The binder, a nanobody, covers a surface of helices and adjoining loops on an HTH merR-type domain-containing protein from Bacillota. Nothing here is measured in the laboratory: every structure and every effect comes from a computational prediction.

The target sequence is: MESSSKDPVFSISVAARLVGTSIRVLRYYEEMGLITPYRTDGNTRLYSDHNIKKLKLVFLLQKEKEVNLSGIKIILGIIADQKMTDGKVKELLLKF

The starting nanobody, numbered sequentially along its chain, is: EVQLVESGGGLVQAGGSLRLSCVASGIGANLNHMAWYRQPPGNERDWVATIIRDETDYADSVKGRFTVSRDNAKNTLYLQMNSLEPEDTATYYCWDIERAIWGQGTLVTVSS

Backbone model:
Amino acid sequence: MESSSKDPVFSISVAARLVGTSIRVLRYYEEMGLITPYRTDGNTRLYSDHNIKKLKLVFLLQKEKEVNLSGIKIILGIIADQKMTDGKVKELLLKF
Amino acid sequence: EVQLVESGGGLVQAGGSLRLSCVASGIGANLNHMAWYRQPPGNERDWVATIIRDETDYADSVKGRFTVSRDNAKNTLYLQMNSLEPEDTATYYCWDIERAIWGQGTLVTVSS
């Protein structure tokens, strides 16, 4: 019955399509430490709904708030350290 | 600060070609992590192409027709657009992925 948003179900190509970007950008984001997809025993990347939401937040910060990747890494770190909900994050972004 | 300025847009007939340029300027400017986006009239910006270091990738709708390249000596990113279709009509933007900087855009209109 319960479906977890952390279940890794999407291939990199599907994830790129859902976010509206290229596979190479997703690999670059992983290289930069912005996202850590699940790796199968065969070393295939799989993305969860949680990963997709995080990627969409990264793109929102980049495209609409014009935050560079170094700034995004800091923001994501703060969000994780403070255990902020998606709603709290969106509330704060409306102020800026 | 780094600035991006696109040029080379204009009116072209279907089947034609255009080459867009994006010149980067300012201290620290480089073209290592770049993308092209386009915004059709009345629509959102859509991803077109990416160049990250020397690796390129293209949206399915432009693959085989568009080519991204750069000339580091001129600090210029290029988008060569061939076999243009009316659906390619849009304002084209270059995007610095790492710095999150947009250019001002250049309009491409493809007439049938």
């Amino acid at each position: 019955m319960e479906s977890s948003s952390k279940d890794p179900v999407f291939s990199i190509s599907v994830a790129a399509r859902l976010v509206g970007t290229s596979i190479r950008v997703l690999r670059y984001y992983e290289e930069m430490g912005l996202i850590t997809p699940y790796r199968t025993d065969g070393n295939t990347r799989l993305y969860s709904d949680h990963n997709i939401k995080k990627l969409k937040l990264v793109f929102l910060l980049q495209k609409e708030k014009e935050v560079n990747l170094s700034g995004i890494k800091i923001i994501l770190g703060i969000i994780a350290d403070q255990k902020m909900t998606d709603g709290k994050v969106k509330e704060l972004l409306l102020k800026f | 600060e780094v600035q991006l300025v696109e040029s080379g847009g204009g009116l072209v007939q279907a089947g034609g070609s255009l080459r867009l340029s994006c010149v980067a300027s300012g201290i620290g400017a480089n073209l290592n992590h770049m993308a092209w986006y386009r915004q059709p009239p009345g629509n959102e910006r859509d991803w077109v192409a990416t160049i990250i270091r020397d690796e390129t990738d293209y949206a399915d709708s432009v693959k085989g027709r568009f080519t991204v390249s750069r000339d580091n000596a001129k600090n210029t990113l290029y988008l060569q657009m061939n076999s243009l279709e009316p659906e390619d009509t849009a304002t084209y933007y270059c995007w610095d992925i790492e710095r999150a900087i947009w250019g001002q855009g250049t309009l491409v209109t493809v007439s049938s």

The covered surface has two parts. One runs from the target's G20–S22 loop into a helix bearing R24, V25, Y28 and Y29, and initially meets the binder's H33, W47 and CDR2. The other comprises helical F59, Q62 and K63 and the loop residues E66–N68, followed by L69, and faces CDR3. Each mutant is built on the best design so far and compared with it.

## Mutant 1: T50N and D57S

In CDR2, T50 grazes the target's S22 and V25, while D57 packs against S22 and R24 and hydrogen-bonds to the I23 backbone. After both edits, the binder is predicted to bind more tightly, and they are carried forward. N50 hydrogen-bonds to S22, whereas S57 only brushes the target. The amide's longer reach may help, but neither edit is tested alone.

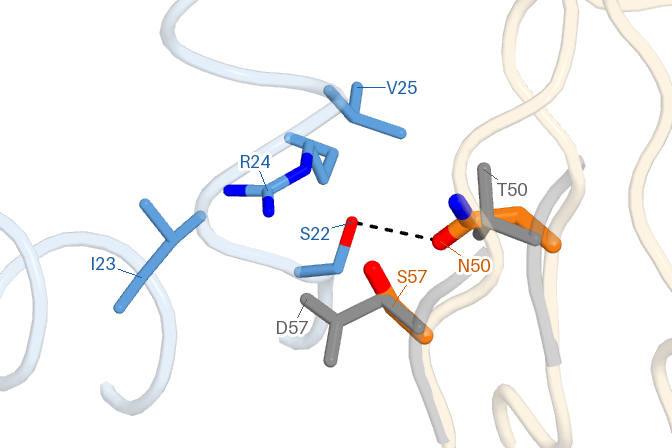
T50N and D57S near target S22, I23, R24 and V25, with old side chains gray, new ones orange and target residues blue. Each close-up shows one of several predicted models, with close polar atoms joined by dashes; some don't hold up in repeat predictions, and the text doesn't count them.

## Mutant 2: R53P and I97F

R53 in CDR2 forms a salt bridge with the target's E31; I97 in CDR3 rests on Y28 and makes a backbone hydrogen bond to Q62. In the prediction, the edits together seem to strongly disfavor complex formation, and they are dropped. No reliable pose emerges. Proline could distort CDR2, or phenylalanine could crowd the interface.

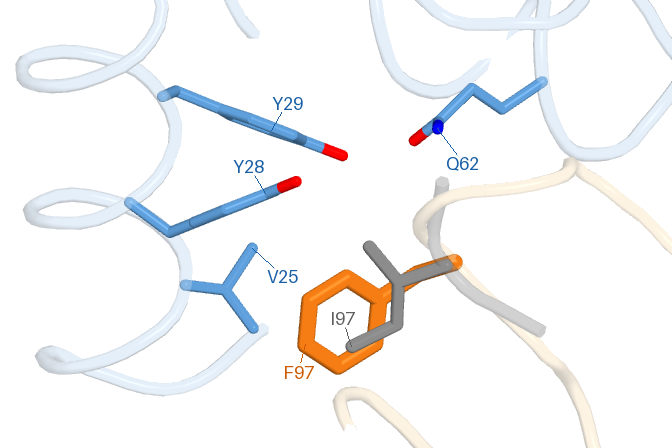
I97F beside target V25, Y28, Y29 and Q62.

## Mutant 3: S57L and W95F

S57 lightly contacts the target's S22 and R24, and W95 in CDR3 lies against F59, Q62 and K63. The pair is predicted to hurt binding greatly and is discarded. The binder cannot be placed confidently. A smaller ring may cover the three residues poorly, although leucine could also be responsible.

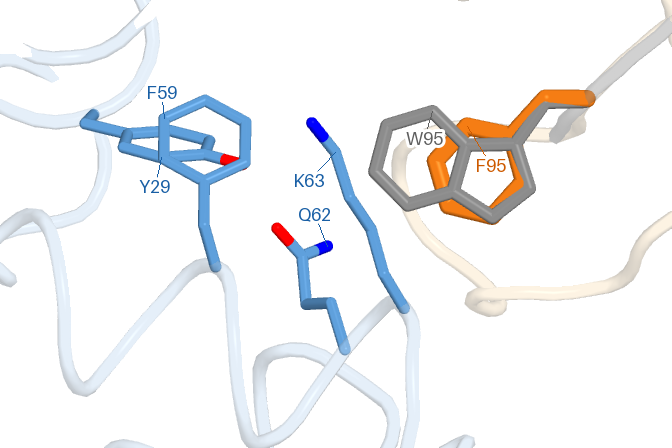
W95F, laid onto the earlier pose, with target Y29, F59, Q62 and K63.

## Mutant 4: E98D

E98 in CDR3 packs against the target's L69, and their backbones share a hydrogen bond. With aspartate here, predicted affinity is raised substantially, and the edit is kept. D98 retains the backbone bond and adds a hydrogen bond to Y28. The binder's H33 also gains one to Y28, and N50 now packs against V25. The shorter side chain probably positions its carboxylate for the tyrosine hydroxyl and lets the binder settle closer.

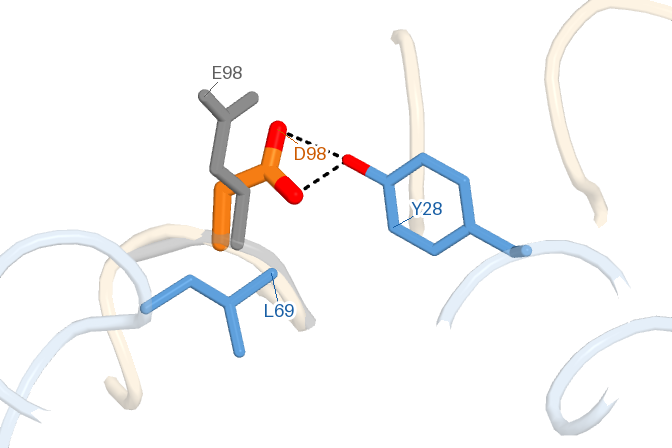
E98D with target Y28 and L69.

## Mutant 5: I97V

I97 now contacts both Y28 and Y29 of the target, besides its backbone bond to Q62. With valine, expected affinity worsens sharply, so isoleucine stays. V97 keeps Y28 and Q62 but loses Y29, and the binder's N50 parts from V25. Removing one methyl group may loosen a close hydrophobic fit.

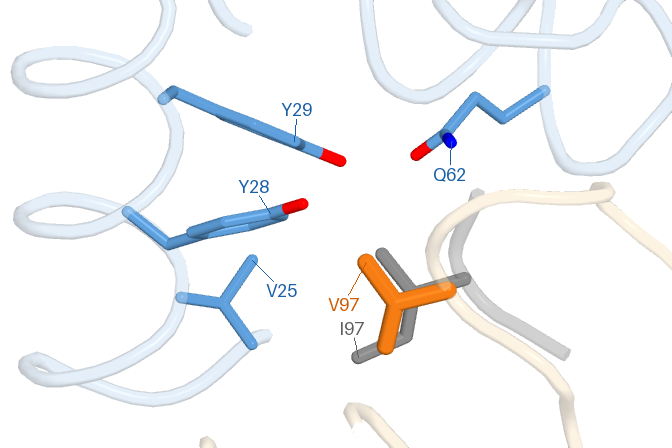
I97V among target V25, Y28, Y29 and Q62.

## Mutant 6: N32D

N32 in CDR1 has no consistent contact with the target. After N32D, the binder is expected to bind as before, and the edit is not retained. D32 also stays clear of the target, which presumably explains why the added charge matters little.

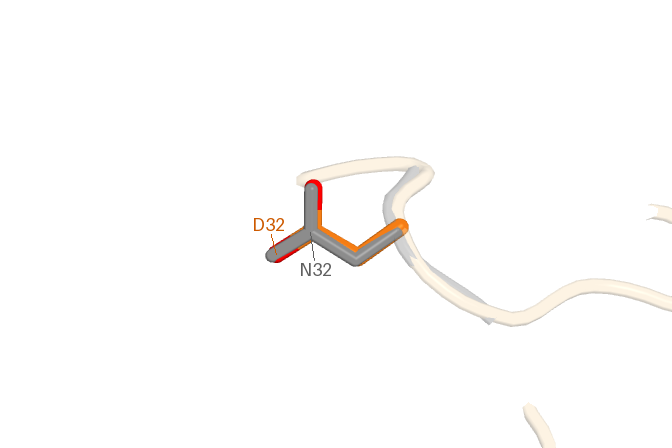
N32D, with no target residue near enough to draw.

## Mutant 7: N32D and I97V

This mutant combines the edit at N32, away from the interface, with the edit at I97, against the target's Y28, Y29 and Q62. As modelled, it seems to strongly disfavor complex formation and is set aside. D32 makes no steady contact, and the single mutants implicate valine. Here V97 still reaches Y29, so losing that contact cannot be the whole explanation; both valine mutants lose the packing of N50 against V25.

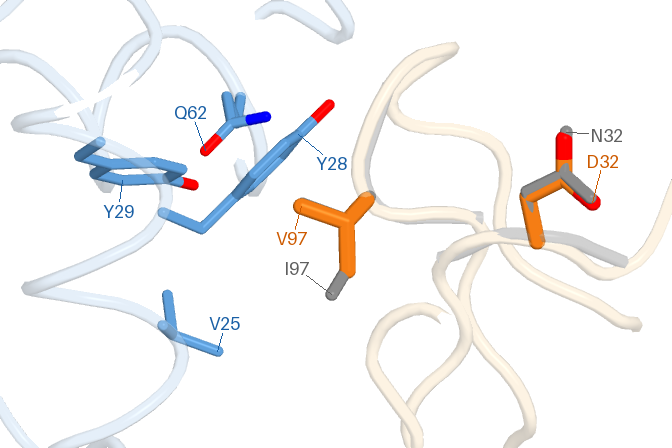
I97V and N32D, with target V25, Y28, Y29 and Q62.

## Mutant 8: R53Q and R99K

R53 pairs with the target's E31 but also lies near the like-charged R24, while R99 in CDR3 skims N68. The changes are predicted to be neutral for binding and are not adopted. Q53 has no lasting contact, K99 still skims N68, and the binder's E55 gains a salt bridge with R27. The lost attraction may be offset by this new bridge and by reduced repulsion.

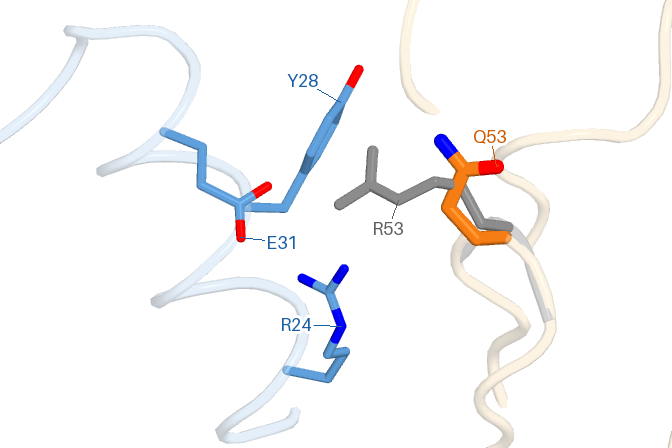
R53Q near target R24, Y28 and E31.

## Mutant 9: D98R and A100G

D98 hydrogen-bonds to the target's Y28 and the L69 backbone, and A100 in CDR3 packs against Q62 and E66. Predicted affinity is greatly lowered, and neither edit is kept. There is no dependable pose to inspect. Arginine replaces a short acid with a long base, and glycine removes a packing methyl group; either could unsettle CDR3.

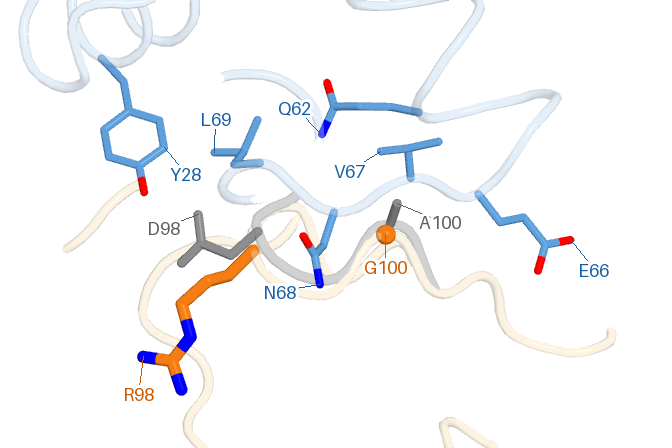
D98R and A100G, laid onto the earlier pose, with target Y28, Q62 and E66–L69.

## Mutant 10: G28N, R53E, T56I and A100S

The binder's G28 (CDR1) and T56 (CDR2) make no steady contacts. R53 sits near the target's E31 and R24, and A100 against Q62 and E66. Expected affinity improves, and all four edits go forward. Only S100 consistently touches the target, keeping the packing and adding hydrogen bonds to Q62 and the V67 backbone. Its hydroxyl is a plausible contributor, as is removing the positive charge near R24, but no edit is isolated.

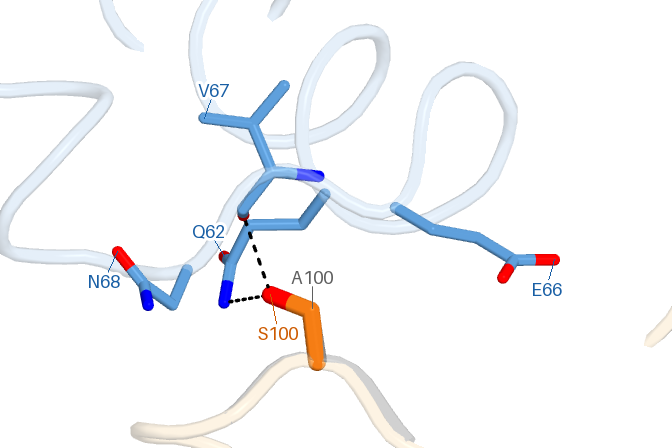
A100S against target Q62, E66, V67 and N68.

## Mutant 11: I52D and I97L

I52 in CDR2 packs against the target's R24, V25 and Y28, and I97 against Y28 and Y29. After these edits, the binder is predicted to bind much more loosely, so both isoleucines remain. The modelled pose is uncertain. Aspartate would put a charge against largely nonpolar surface, and leucine's different branching may fit poorly.

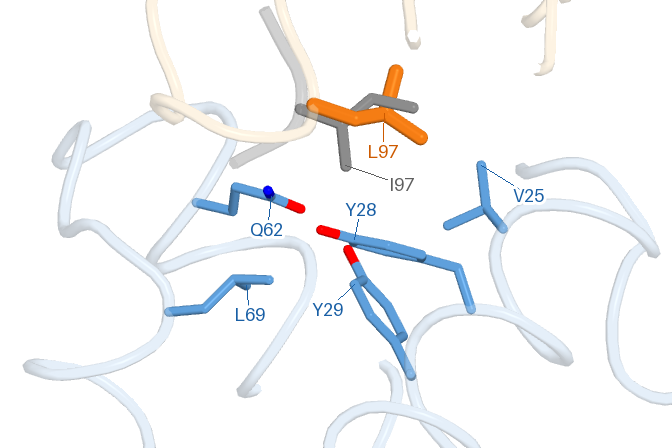
I97L with target V25, Y28, Y29, Q62 and L69.

## Mutant 12: I97T

Threonine replaces I97 at its contact with the target's Y28, Y29 and Q62. In the prediction, the edit seems to disfavor complex formation, and it is dropped. T97 keeps those contacts, but N50 loses V25 and W95 loses F59. As with valine, a shorter side chain may disturb neighbouring packing. The contacts do not explain why the penalty is milder here, though the parent design differs.

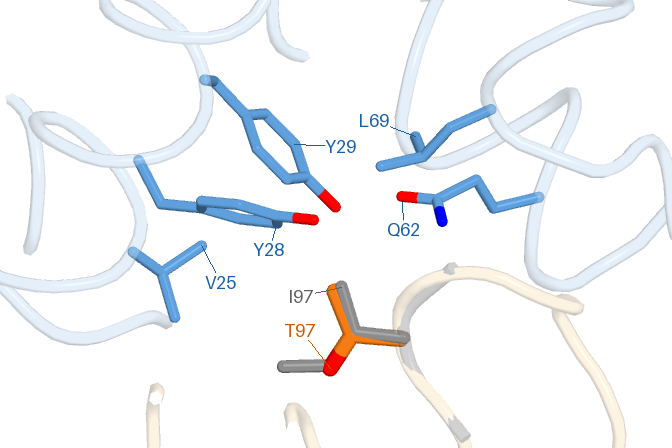
I97T with target V25, Y28, Y29, Q62 and L69.

## Mutant 13: E53Q, S57Q, D98E and S100Q

E53 and S57 make little or no contact, whereas D98 hydrogen-bonds to the target's Y28 and L69, and S100 to Q62 and V67. The combination is predicted to hurt binding severely and is discarded. No trustworthy pose results. Restoring E98 undoes an earlier gain and probably contributes, while the larger glutamines at 57 and 100 may add crowding.

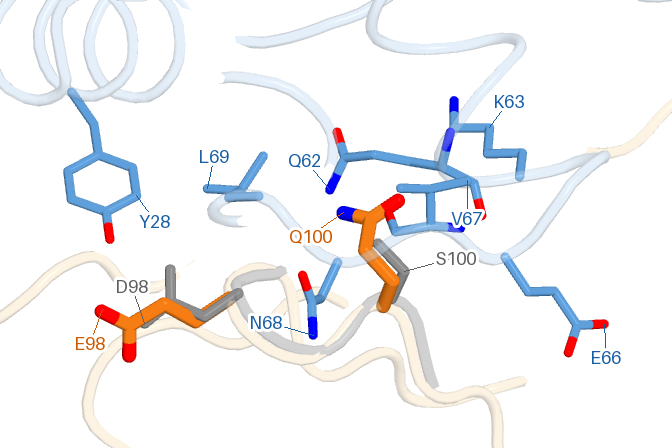
S100Q and D98E, laid onto the earlier pose, with target Y28, Q62, K63 and E66–L69.

## Mutant 14: D98M

Here D98, bonded to the target's Y28 and the L69 backbone, is replaced alone. Predicted affinity is lowered drastically, and aspartate stays. The binder finds no convincing placement. Methionine is longer and a poor hydrogen-bond partner, which supports the inference that this site favors a short acid.

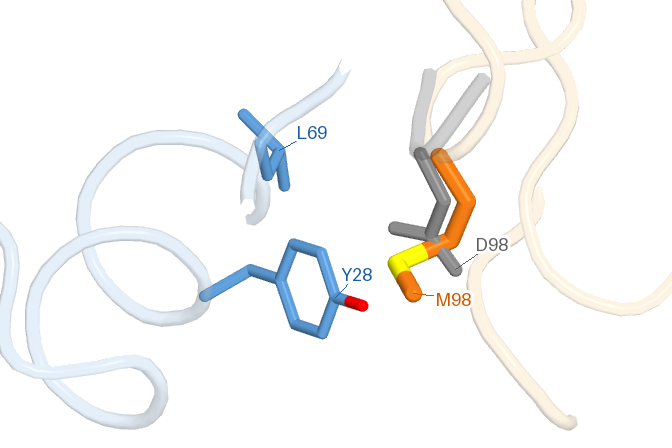
D98M beside target Y28 and L69.

## Mutant 15: N50W

N50 hydrogen-bonds to the target's S22 and packs against V25. With tryptophan, expected affinity worsens, and the edit is not kept. W50 contacts V25 and F59 but lacks the S22 bond. The binder's W95 loses F59, while W102 gains E66. The large ring apparently competes with W95, giving up a hydrogen bond for little net packing.

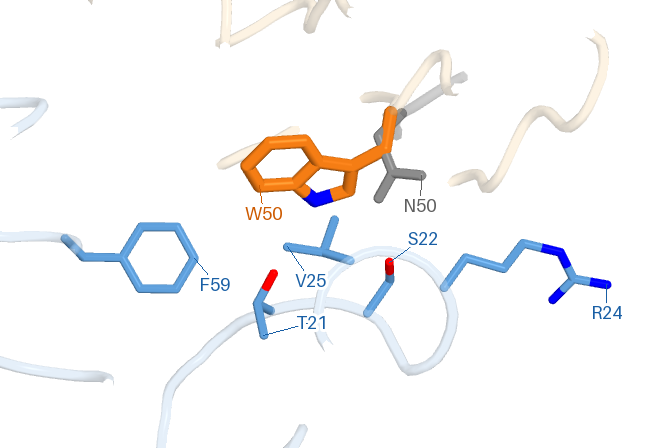
N50W with target T21, S22, R24, V25 and F59.

## Mutant 16: I52Y, W95Q, I97M and D98W

I52 and I97 pack against the helix bearing the target's Y28, D98 bonds to Y28 and L69, and W95 covers F59, Q62 and K63. After all four edits, the binder is expected to bind far more loosely, and none is retained. No pose is well supported. So many central contacts change that the loss cannot be apportioned.

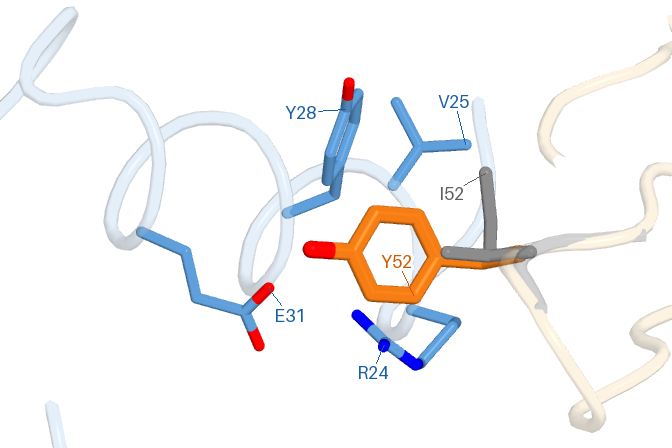
I52Y, laid onto the earlier pose, with target R24, V25, Y28 and E31.

## Mutant 17: S57D and S100G

S57 grazes the target's S22 and R24; S100 packs against Q62 and E66 and bonds to Q62 and V67. As modelled, the edits seem to strongly disfavor complex formation and are dropped. D57 packs against S22, while G100 makes only glancing contacts. The target's K63 loses the binder's Y37 and W95, although D98 gains packing on Y28 and W102 on E66. Losing the serine's bonds may shift CDR3, but D57 could share responsibility.

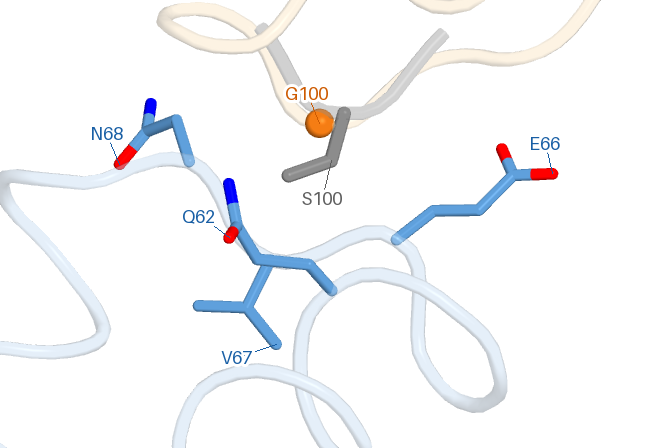
S100G near target Q62, E66, V67 and N68.

## What the target asks of a binder

The best design overall is mutant 10, which carries G28N, T50N, R53E, T56I, D57S, E98D and A100S and is predicted, with a confident interface, to bind far better than the start.

Its sequence is: EVQLVESGGGLVQAGGSLRLSCVASGINANLNHMAWYRQPPGNERDWVANIIEDEISYADSVKGRFTVSRDNAKNTLYLQMNSLEPEDTATYYCWDIDRSIWGQGTLVTVSS

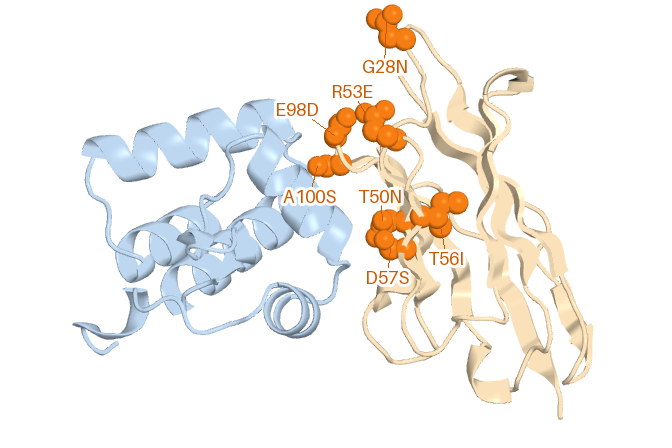
The final complex, with the target pale blue, the binder pale orange and side chains that differ from the start as orange spheres.

The predictions favor a binder that surrounds the target's Y28, with hydrogen bonds from H33 and D98 and hydrophobic packing from I52 and I97. Single edits give the firmest support to a short acid at 98 and isoleucine at 97. They also favor asparagine over tryptophan at 50, facing S22 and V25.

With less direct evidence, the predictions favor a small hydroxyl at 100 for Q62 and the V67 backbone, and a large aromatic at 95 against F59, Q62 and K63. The final model also places framework Y37 and W102 on K63, W47 on T21 and S22, and E55 in a salt bridge with R24. Binder positions 32, 53 and 99 tolerate some change, and the salt bridge to E31 appears dispensable.

The changes to avoid are shortening residue 97, lengthening residue 98 and adding a bulky ring at 50. Glycine at 100 and replacements of I52 or W95 also accompany large predicted losses, though only in combination with other edits.